# Tuning a minibinder against a Bacillota redox protein

The target is a C_GCAxxG_C_C family redox protein from Bacillota, and the sequence shown may be one domain of it.

Target sequence: MTIEQSIRAQKAKENFNSGYNCSQSVLLAYEDYLQAKGLEPKTVLRMASPMGGGISRLREVCGAVSALCLLIGLTDGYDTPDDEKKKALYSKVQELVLQFQDCKGSIICRELLGLEQKHDQPTPSKRTKEYYAERPCADLCATAAAIFEENYHQELPKVPET

Starting binder, a 63-residue minibinder: QSLKARMMYYRQKYHQLFLAKKAQLKADFKAKGIKSNKLFLREREKIAQEVAKMREAKYAELQ

Predicted structure:
């Protein structure tokens, strides 16, 4: 499945272009799945909001990757101490996150953006045409969303035709 | 060794190749005085696609 063929990837890109941060953009592309799992989407968006900017502009793990991990956890997560379940989950996370790394060359925000400094100020960047034209973040969100869709399509709710 | 282990070995090898090509790109931009981050990211994406093709070809050979 290519990014161009992924409905979830296109939704994630649209969400980012509407002003959501990287983590929110990916999660909101799966709003129906969140609801099917009994989650309130606004609560999930609040919980995910710190992960934008590679953890609030510390420029560490990419927010799109963090959202991918949350979606994997929603599906295959463990909630009790259990070494076998932990190993199985970590194996799944590694496989999908390494697919992201294969596609984009990194999972770290500052590396993906070409930044030299580790920590930016907490002040958000303005969402100008230049911001969107110069940054790969919409594509990163699309990539993360496509990876989850390809690996979990059988778990997803049926997408309404409109 | 298992197919999964061999694929992981080559995934890591091709990631190191990507990192080497990215480092060379950055050195070339610095030597030429090119400061555009947009152009750097565009060229880096080409490197990622090149390395992905090589990795996919190796995976096909292993299977």
């Amino acid at each position: 499945m290519t990014i161009e063929q992924s409905i979830r990837a296109q939704k994630a890109k649209e969400n980012f272009n509407s002003g959501y941060n990287c983590s929110q953009s990916v999660l909101l592309a799966y709003e129906d799945y969140l609801q099917a799992k009994g989650l309130e989407p606004k609560t999930v968006l609040r919980m995910a909001s710190p992960m934008g900017g590679g953890i609030s502009r510390l420029r560490e793990v990419c927010g799109a990757v963090s959202a991918l991990c949350l979606l994997i956890g929603l599906t295959d997560g463990y909630d009790t101490p259990d070494d076998e379940k932990k190993k199985a989950l970590y194996s799944k996370v590694q496989e999908l996150v390494l697919q992201f790394q294969d596609c984009k060359g990194s999972i770290i925000c500052r590396e993906l953006l070409g930044l030299e400094q580790k920590h930016d100020q907490p002040t958000p960047s303005k969402r100008t045409k230049e911001y969107y034209a110069e940054r790969p973040c919409a594509d990163l969100c699309a990539t993360a969303a496509a990876i989850f869709e390809e690996n979990y399509h059988q778990e997803l709710p049926k997408v309404p035709e409109t | 060794q298992s197919l999964k282990a061999r694929m992981m070995y080559y995934r890591q090898k091709y990631h190191q190749l990507f990192l080497a090509k990215k480092a060379q790109l950055k050195a070339d931009f610095k030597a030429k005085g090119i400061k555009s981050n947009k152009l750097f990211l565009r060229e880096r994406e080409k490197i990622a696609q090149e390395v992905a093709k090589m990795r996919e070809a190796k995976y096909a050979e292993l299977q």

The site includes a helical stretch of the target from L98 to K104, a loop at G105 and S106, a short helix from E111 to L113 and the loop after it, with E134 and P136 nearby. It mixes charged side chains, exposed leucines and accessible backbone, and the binder meets it with two helices.

All structures and binding effects described here are predicted by computation, and none has been measured. Each mutant is made from the best design so far, called the incumbent, and compared with it. Mutations always refer to the binder.

## 1. Mutant A48V

Problem: What follows when A48V puts a larger, branched side chain in helix 2?

Solution: The mutation is predicted to improve binding and is carried forward. Alanine only grazes the target's C103, whereas valine packs against its K104, probably because the added methyl groups can reach the nonpolar stem of that lysine. The binder's R44 also shifts, leaving the target's E111 and L112 to hydrogen-bond with the backbone of K104, so the benefit may include this rearrangement.

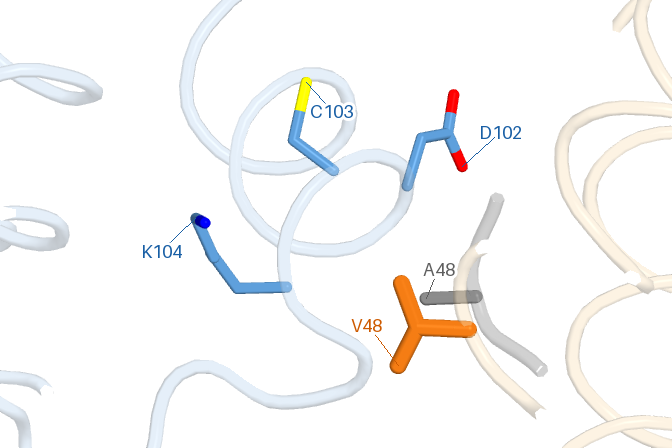
A48V beside the target's D102, C103 and K104, with the old side chain gray, the new one orange and target residues blue. Each close-up shows one of several predicted models, with close polar atoms joined by dashes; only those that persist from model to model count as bonds in the text.

## 2. Mutant R11M/F40P

Problem: R11M removes a charge from helix 1, and F40P places a proline in helix 2. How does the pair fare?

Solution: This mutant is predicted to bind far worse and is dropped. In the incumbent, R11 packs against the target's L98 and D102 and forms a salt bridge with D102, while F40 rests on the target's G114. The mutant has no reliable modelled placement, so its contacts are unknown. Methionine cannot form the salt bridge and proline tends to disrupt helices, so either could be responsible.

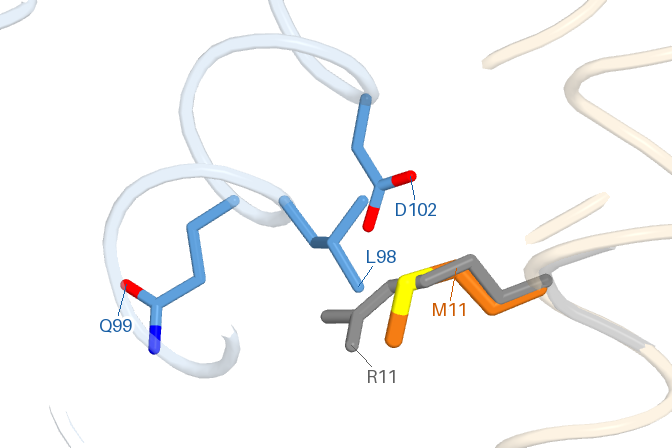
R11M laid onto the earlier design's pose, near the target's L98, Q99 and D102.

## 3. Mutant Y59W

Problem: Does enlarging an aromatic ring near the end of helix 2, through Y59W, make a difference?

Solution: Y59W is predicted to improve binding and joins the incumbent. Tyrosine and tryptophan both merely brush the target's D102, so the contacts do not explain the gain.

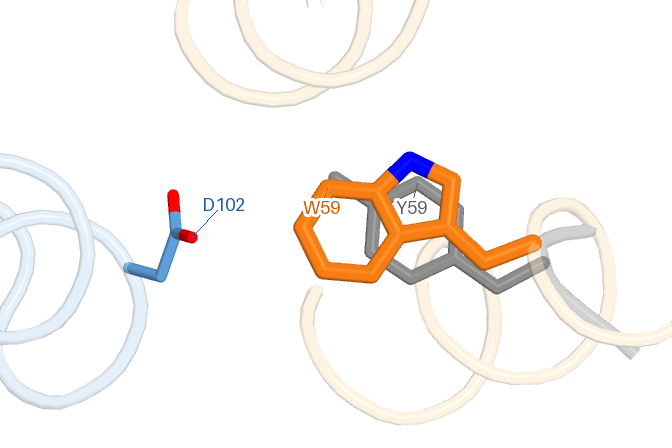
Y59W near the target's D102.

## 4. Mutant R55K

Problem: R55K exchanges one positive side chain for another in helix 2. What is the effect?

Solution: The lysine version is predicted to bind worse, so R55 stays. Both residues pack against the target's D102, form a salt bridge with it and hydrogen-bond to its backbone. These contacts give no reason for the loss, though arginine's broad, flat guanidinium group may fit here better than lysine's compact amine.

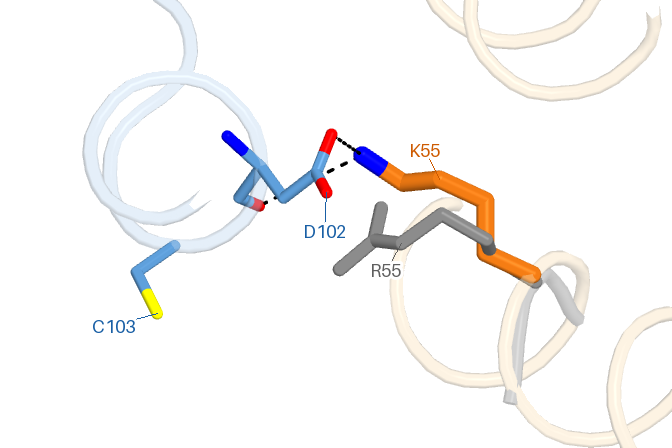
R55K beside the target's D102 and C103.

## 5. Mutant L41E

Problem: What happens when L41E turns a nonpolar residue of helix 2 into an acidic one?

Solution: The mutation is predicted to impair binding severely and is set aside. L41 packs against the target's L113, whereas the glutamate mutant cannot be placed on the target with confidence. A likely reason is that a charged group is a poor partner for leucine, and the target's nearby E134 may add repulsion.

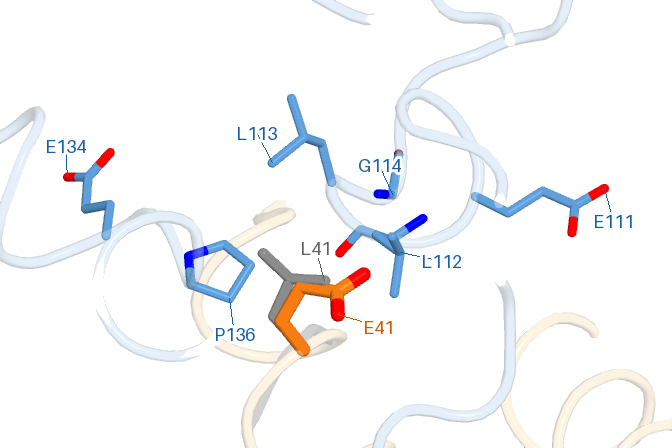
L41E laid onto the earlier design's pose, with target residues including L113, E134 and P136.

## 6. Mutant M8W/F40Q

Problem: M8W adds bulk to helix 1, while F40Q replaces a ring in helix 2 with a polar amide. What is the result?

Solution: Together they are predicted to impair binding greatly, and neither is kept. The incumbent's M8 lies against the target's L98 and its F40 against G114, but the mutant's position on the target is uncertain. Tryptophan may crowd a spot that suits flexible methionine, or glutamine may cover the glycine less well than a flat ring. The two effects cannot be separated.

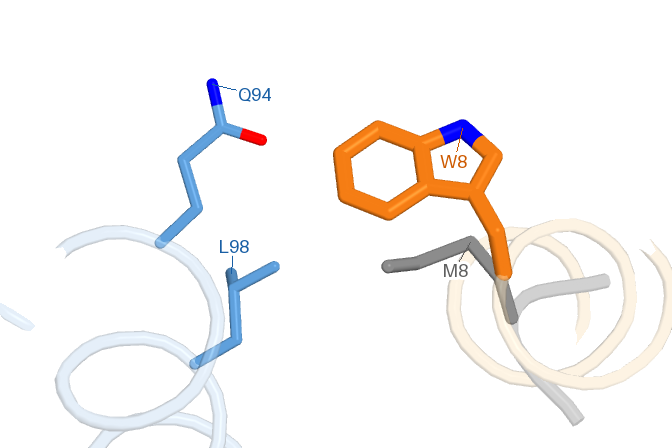
M8W near the target's Q94 and L98.

## 7. Mutant R11H

Problem: How does the binder respond to R11H in helix 1?

Solution: It is predicted to bind far worse, and arginine is retained. Histidine still packs against the target's D102 and hydrogen-bonds to it, but the salt bridge and the contact with the target's L98 are gone. Being shorter and mostly uncharged at neutral pH, histidine apparently cannot do both of arginine's jobs.

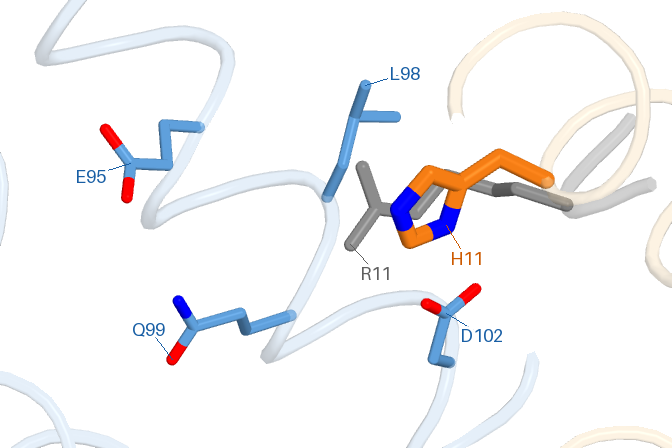
R11H among the target's E95, L98, Q99 and D102.

## 8. Mutant K22E/I47L

Problem: K22E reverses a charge in helix 1, and I47L swaps a residue of helix 2 for its isomer. What do they do together?

Solution: The pair is predicted to improve binding, and both mutations enter the incumbent. Binder position 22 has only a glancing contact with the target's E111 before and after, and position 47 has no lasting target contact in either form. The interface offers no explanation. Leucine generally favors helices more than isoleucine does, but neither mutation can be credited individually.

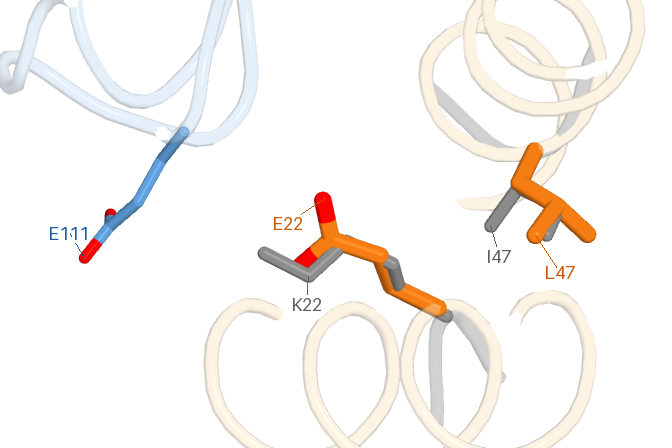
K22E and I47L, shown with the target's E111.

## 9. Mutant Q12K

Problem: What comes of adding a positive charge to helix 1 with Q12K?

Solution: Predicted binding is essentially unchanged, so the incumbent stands. Neither glutamine nor lysine makes a steady contact with the target, which suggests that the new charge has no partner within reach.

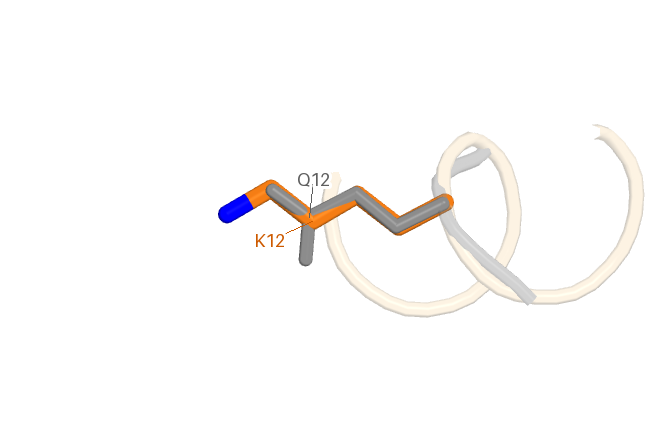
Q12K, with no target residue close enough to be drawn.

## 10. Mutant Q49E

Problem: Q49E converts an amide in helix 2 to an acid of similar size. How does this compare?

Solution: The mutant is predicted to bind about as well as the incumbent and is not adopted. Glutamine only skims the target's C103, and glutamate has no persistent contact. So marginal a touch seems to contribute little.

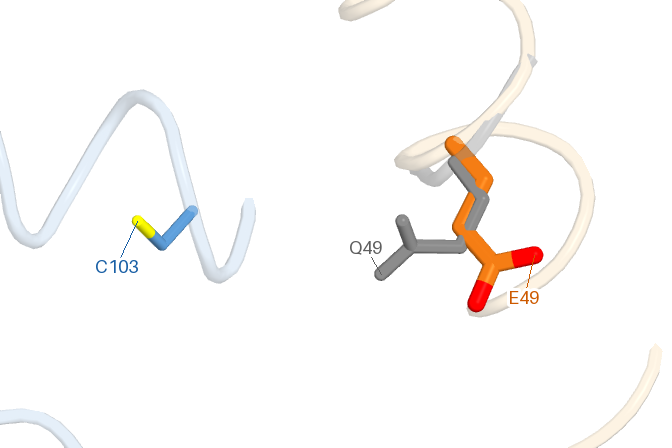
Q49E near the target's C103.

## 11. Mutant E22M/L41R

Problem: What is the outcome of combining E22M in helix 1 with L41R in helix 2?

Solution: The combination is predicted to impair binding sharply and is discarded. M22 gives up a faint contact with the target's E111. R41 leaves the target's L113 to pack against E134 and hydrogen-bond to its backbone. Meanwhile the binder's N37 loses its hydrogen bond to the L113 backbone, and its K38 no longer packs against E134.

Given the result for L41E, the likeliest reading is that a charge of either sign is a poor replacement for leucine here, although E22M may share the blame.

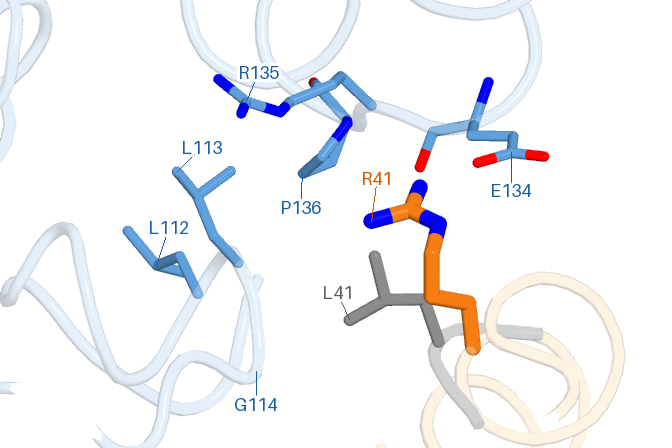
L41R with target residues including L113, G114 and E134.

## 12. Mutant Q12K/L19K

Problem: Q12K and L19K each put a lysine in helix 1. How does the double mutant perform?

Solution: It is predicted to bind better and becomes the incumbent, with both lysines kept. K12 again makes no steady target contact. L19 has none either, but K19 forms a salt bridge with the target's E111, and the binder's K26 gains one with the target's E116. Since Q12K alone makes no appreciable difference on the same incumbent, L19K probably supplies the gain by bringing a long, positive side chain within reach of an acid.

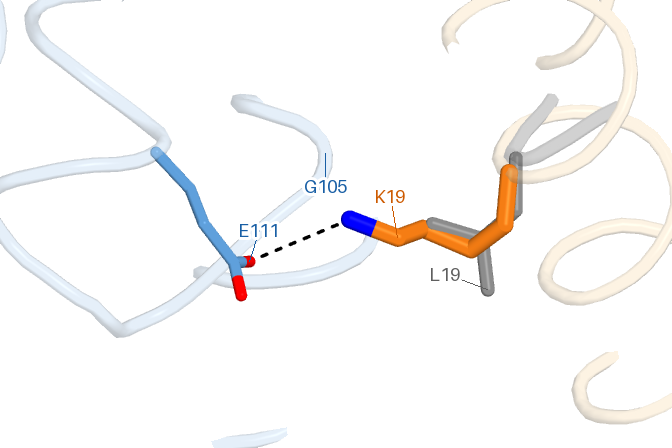
L19K beside the target's G105 and E111.

## 13. Mutant M54Q

Problem: M54Q makes a residue of helix 2 more polar. Does it matter?

Solution: The mutation is predicted to leave binding much as it is, and M54 remains. Neither side chain steadily engages the target, which probably explains the tolerance.

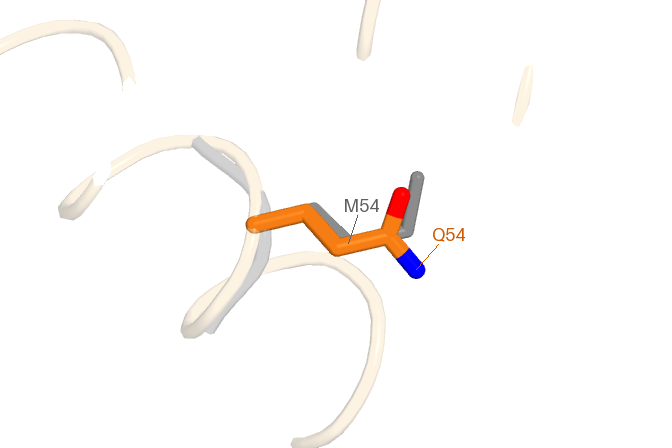
M54Q, with no target residue near enough to appear.

## 14. Mutant Q49E/R55Y

Problem: What happens when Q49E is paired with R55Y, both in helix 2?

Solution: This mutant is predicted to bind worse and is not kept. Position 49 again loses its light touch on the target's C103. R55 packs against the target's D102 in the current incumbent, while tyrosine scarcely reaches it. Q49E alone is neutral in an earlier incumbent, so R55Y is the likelier cause. Taken with R55K, this suggests that arginine's shape matters here, and that positive charge alone is not enough.

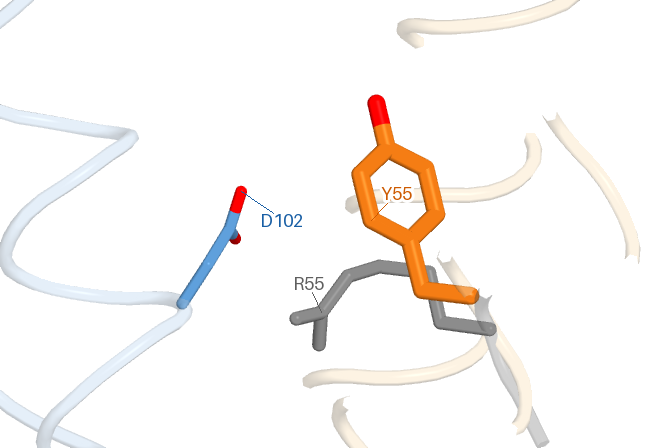
R55Y near the target's D102.

## 15. Mutant H15Y/N37K

Problem: H15Y enlarges a ring in helix 1, and N37K lengthens and charges a side chain in helix 2. What is their joint effect?

Solution: They are predicted to impair binding, so the incumbent is unchanged. Tyrosine packs against the target's Q101, as histidine does. K37 packs against the target's L115 but lacks the hydrogen bond that N37 makes to the backbone of L113. The salt bridge from the binder's K26 to the target's E116 also disappears. These lost polar contacts could account for the decline, but neither mutation is tested alone.

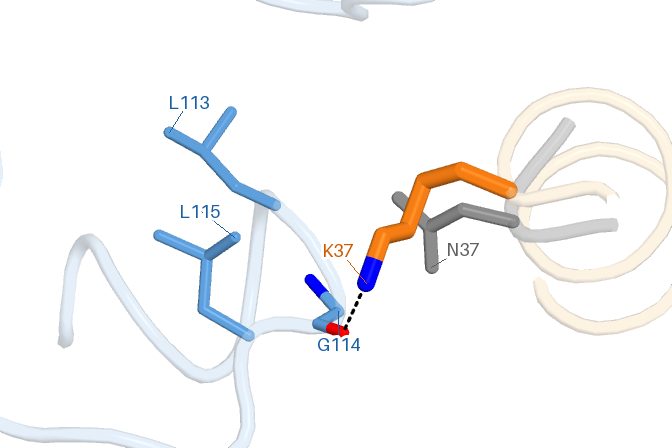
N37K beside the target's L113, G114 and L115.

## 16. Mutant R11Q/Q49I

Problem: How does the design fare with R11Q in helix 1 and Q49I in helix 2?

Solution: It is predicted to bind much worse, and both mutations are dropped. Q11 still packs against the target's L98 and D102, but a hydrogen bond replaces the salt bridge to D102, and the binder's M8 loses its contact with L98. I49 gives up only a marginal contact with the target's C103. The missing charge at position 11 is the leading suspect, consistent with R11H, though Q49I may contribute.

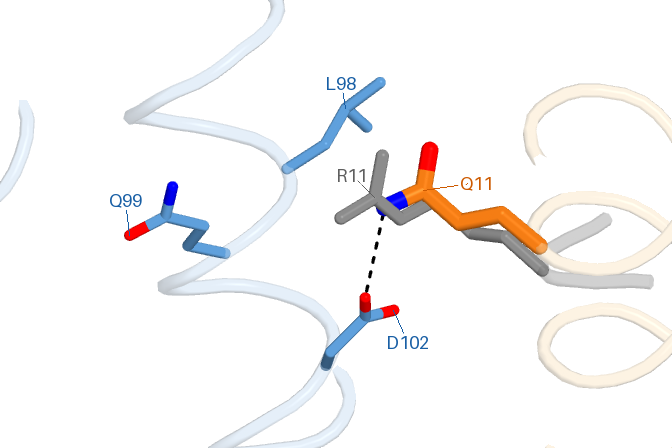
R11Q with the target's L98, Q99 and D102.

## 17. Mutant E45D

Problem: E45D shortens an acidic side chain in helix 2 by one carbon. What changes?

Solution: Little change in binding is predicted, and glutamate stays. E45 forms a salt bridge with the target's K104 in the starting design, but in the present incumbent it hardly touches that residue. Aspartate has no steady contact, and there seems to be little left for it to lose.

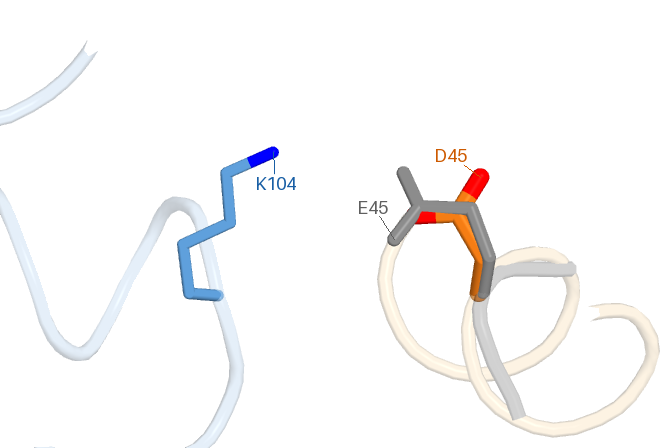
E45D near the target's K104.

## 18. Mutant R11F

Problem: What does R11F do by placing an aromatic ring in helix 1?

Solution: The mutation is predicted to impair binding heavily and is rejected. Phenylalanine packs against the target's L98, Q99 and D102 but cannot form a salt bridge. Elsewhere, the binder's K4 gains a salt bridge with the target's E95, while its K38 loses contact with the target's E134. Neither the wider packing nor the new ion pair appears to make up for losing the charge beside D102.

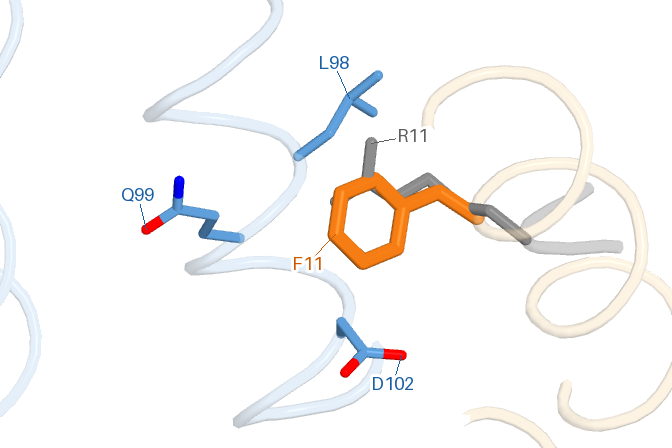
R11F against the target's L98, Q99 and D102.

## 19. Mutant R11V

Problem: R11V puts a small, branched side chain in helix 1. How does it compare with the incumbent?

Solution: The valine mutant is predicted to bind far worse and is not adopted. It only grazes the target's D102, losing both the salt bridge and the packing against L98. Every replacement tried here lacks arginine's dependable positive charge, which is the simplest explanation for their shared outcome.

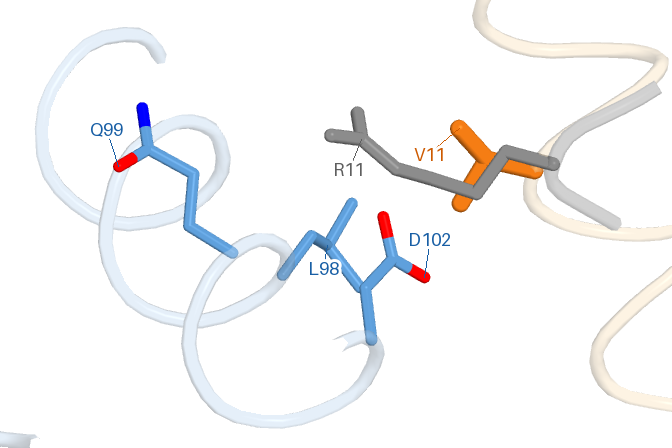
R11V near the target's L98, Q99 and D102.

## The final design

The best design is mutant 12, which carries Q12K/L19K/K22E/I47L/A48V/Y59W relative to the start. It is predicted to bind far better than the starting binder, and its interface is modelled with confidence.

Final sequence: QSLKARMMYYRKKYHQLFKAKEAQLKADFKAKGIKSNKLFLREREKLVQEVAKMREAKWAELQ

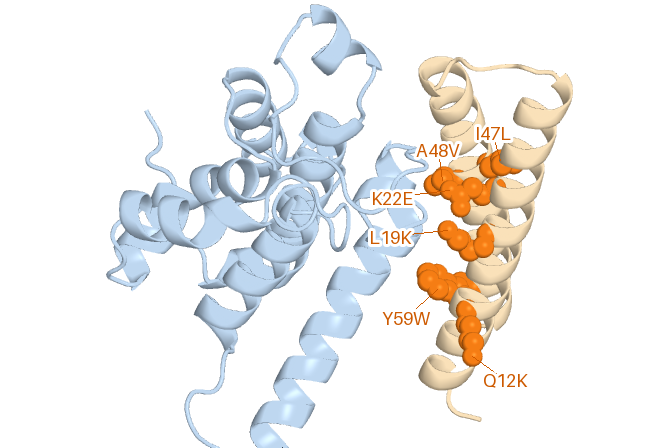
The whole final complex, with the target pale blue, the binder pale orange and side chains that differ from the start as orange spheres.

## What this target wants from a binder

The predictions favor long, positive side chains facing the target's acids. The clearest case is the binder's R11, which pairs with the target's D102 while packing against L98. Arginine is also preferred at binder position 55, next to D102. Further along, the binder's K19 and K26 pair with the target's E111 and E116.

The predictions also favor nonpolar packing, with the binder's L41 against the target's L113 and its V48 against K104. The binder's N37 and R44 hydrogen-bond to the backbone of those same target residues, respectively. Its M8, H15, F18, K38 and F40 rest on the target's L98, Q101, G105, E134 and G114, in that order. These contacts are sensible to preserve, although none of these supporting residues is mutated alone.

W59 and the E22/L47 pair are favored for reasons the contacts do not reveal, while binder positions 12, 45, 49 and 54 tolerate the single substitutions tried. The changes the predictions most strongly discourage are removing the arginine at position 11 and putting a charge at position 41, with further caution against replacing R55.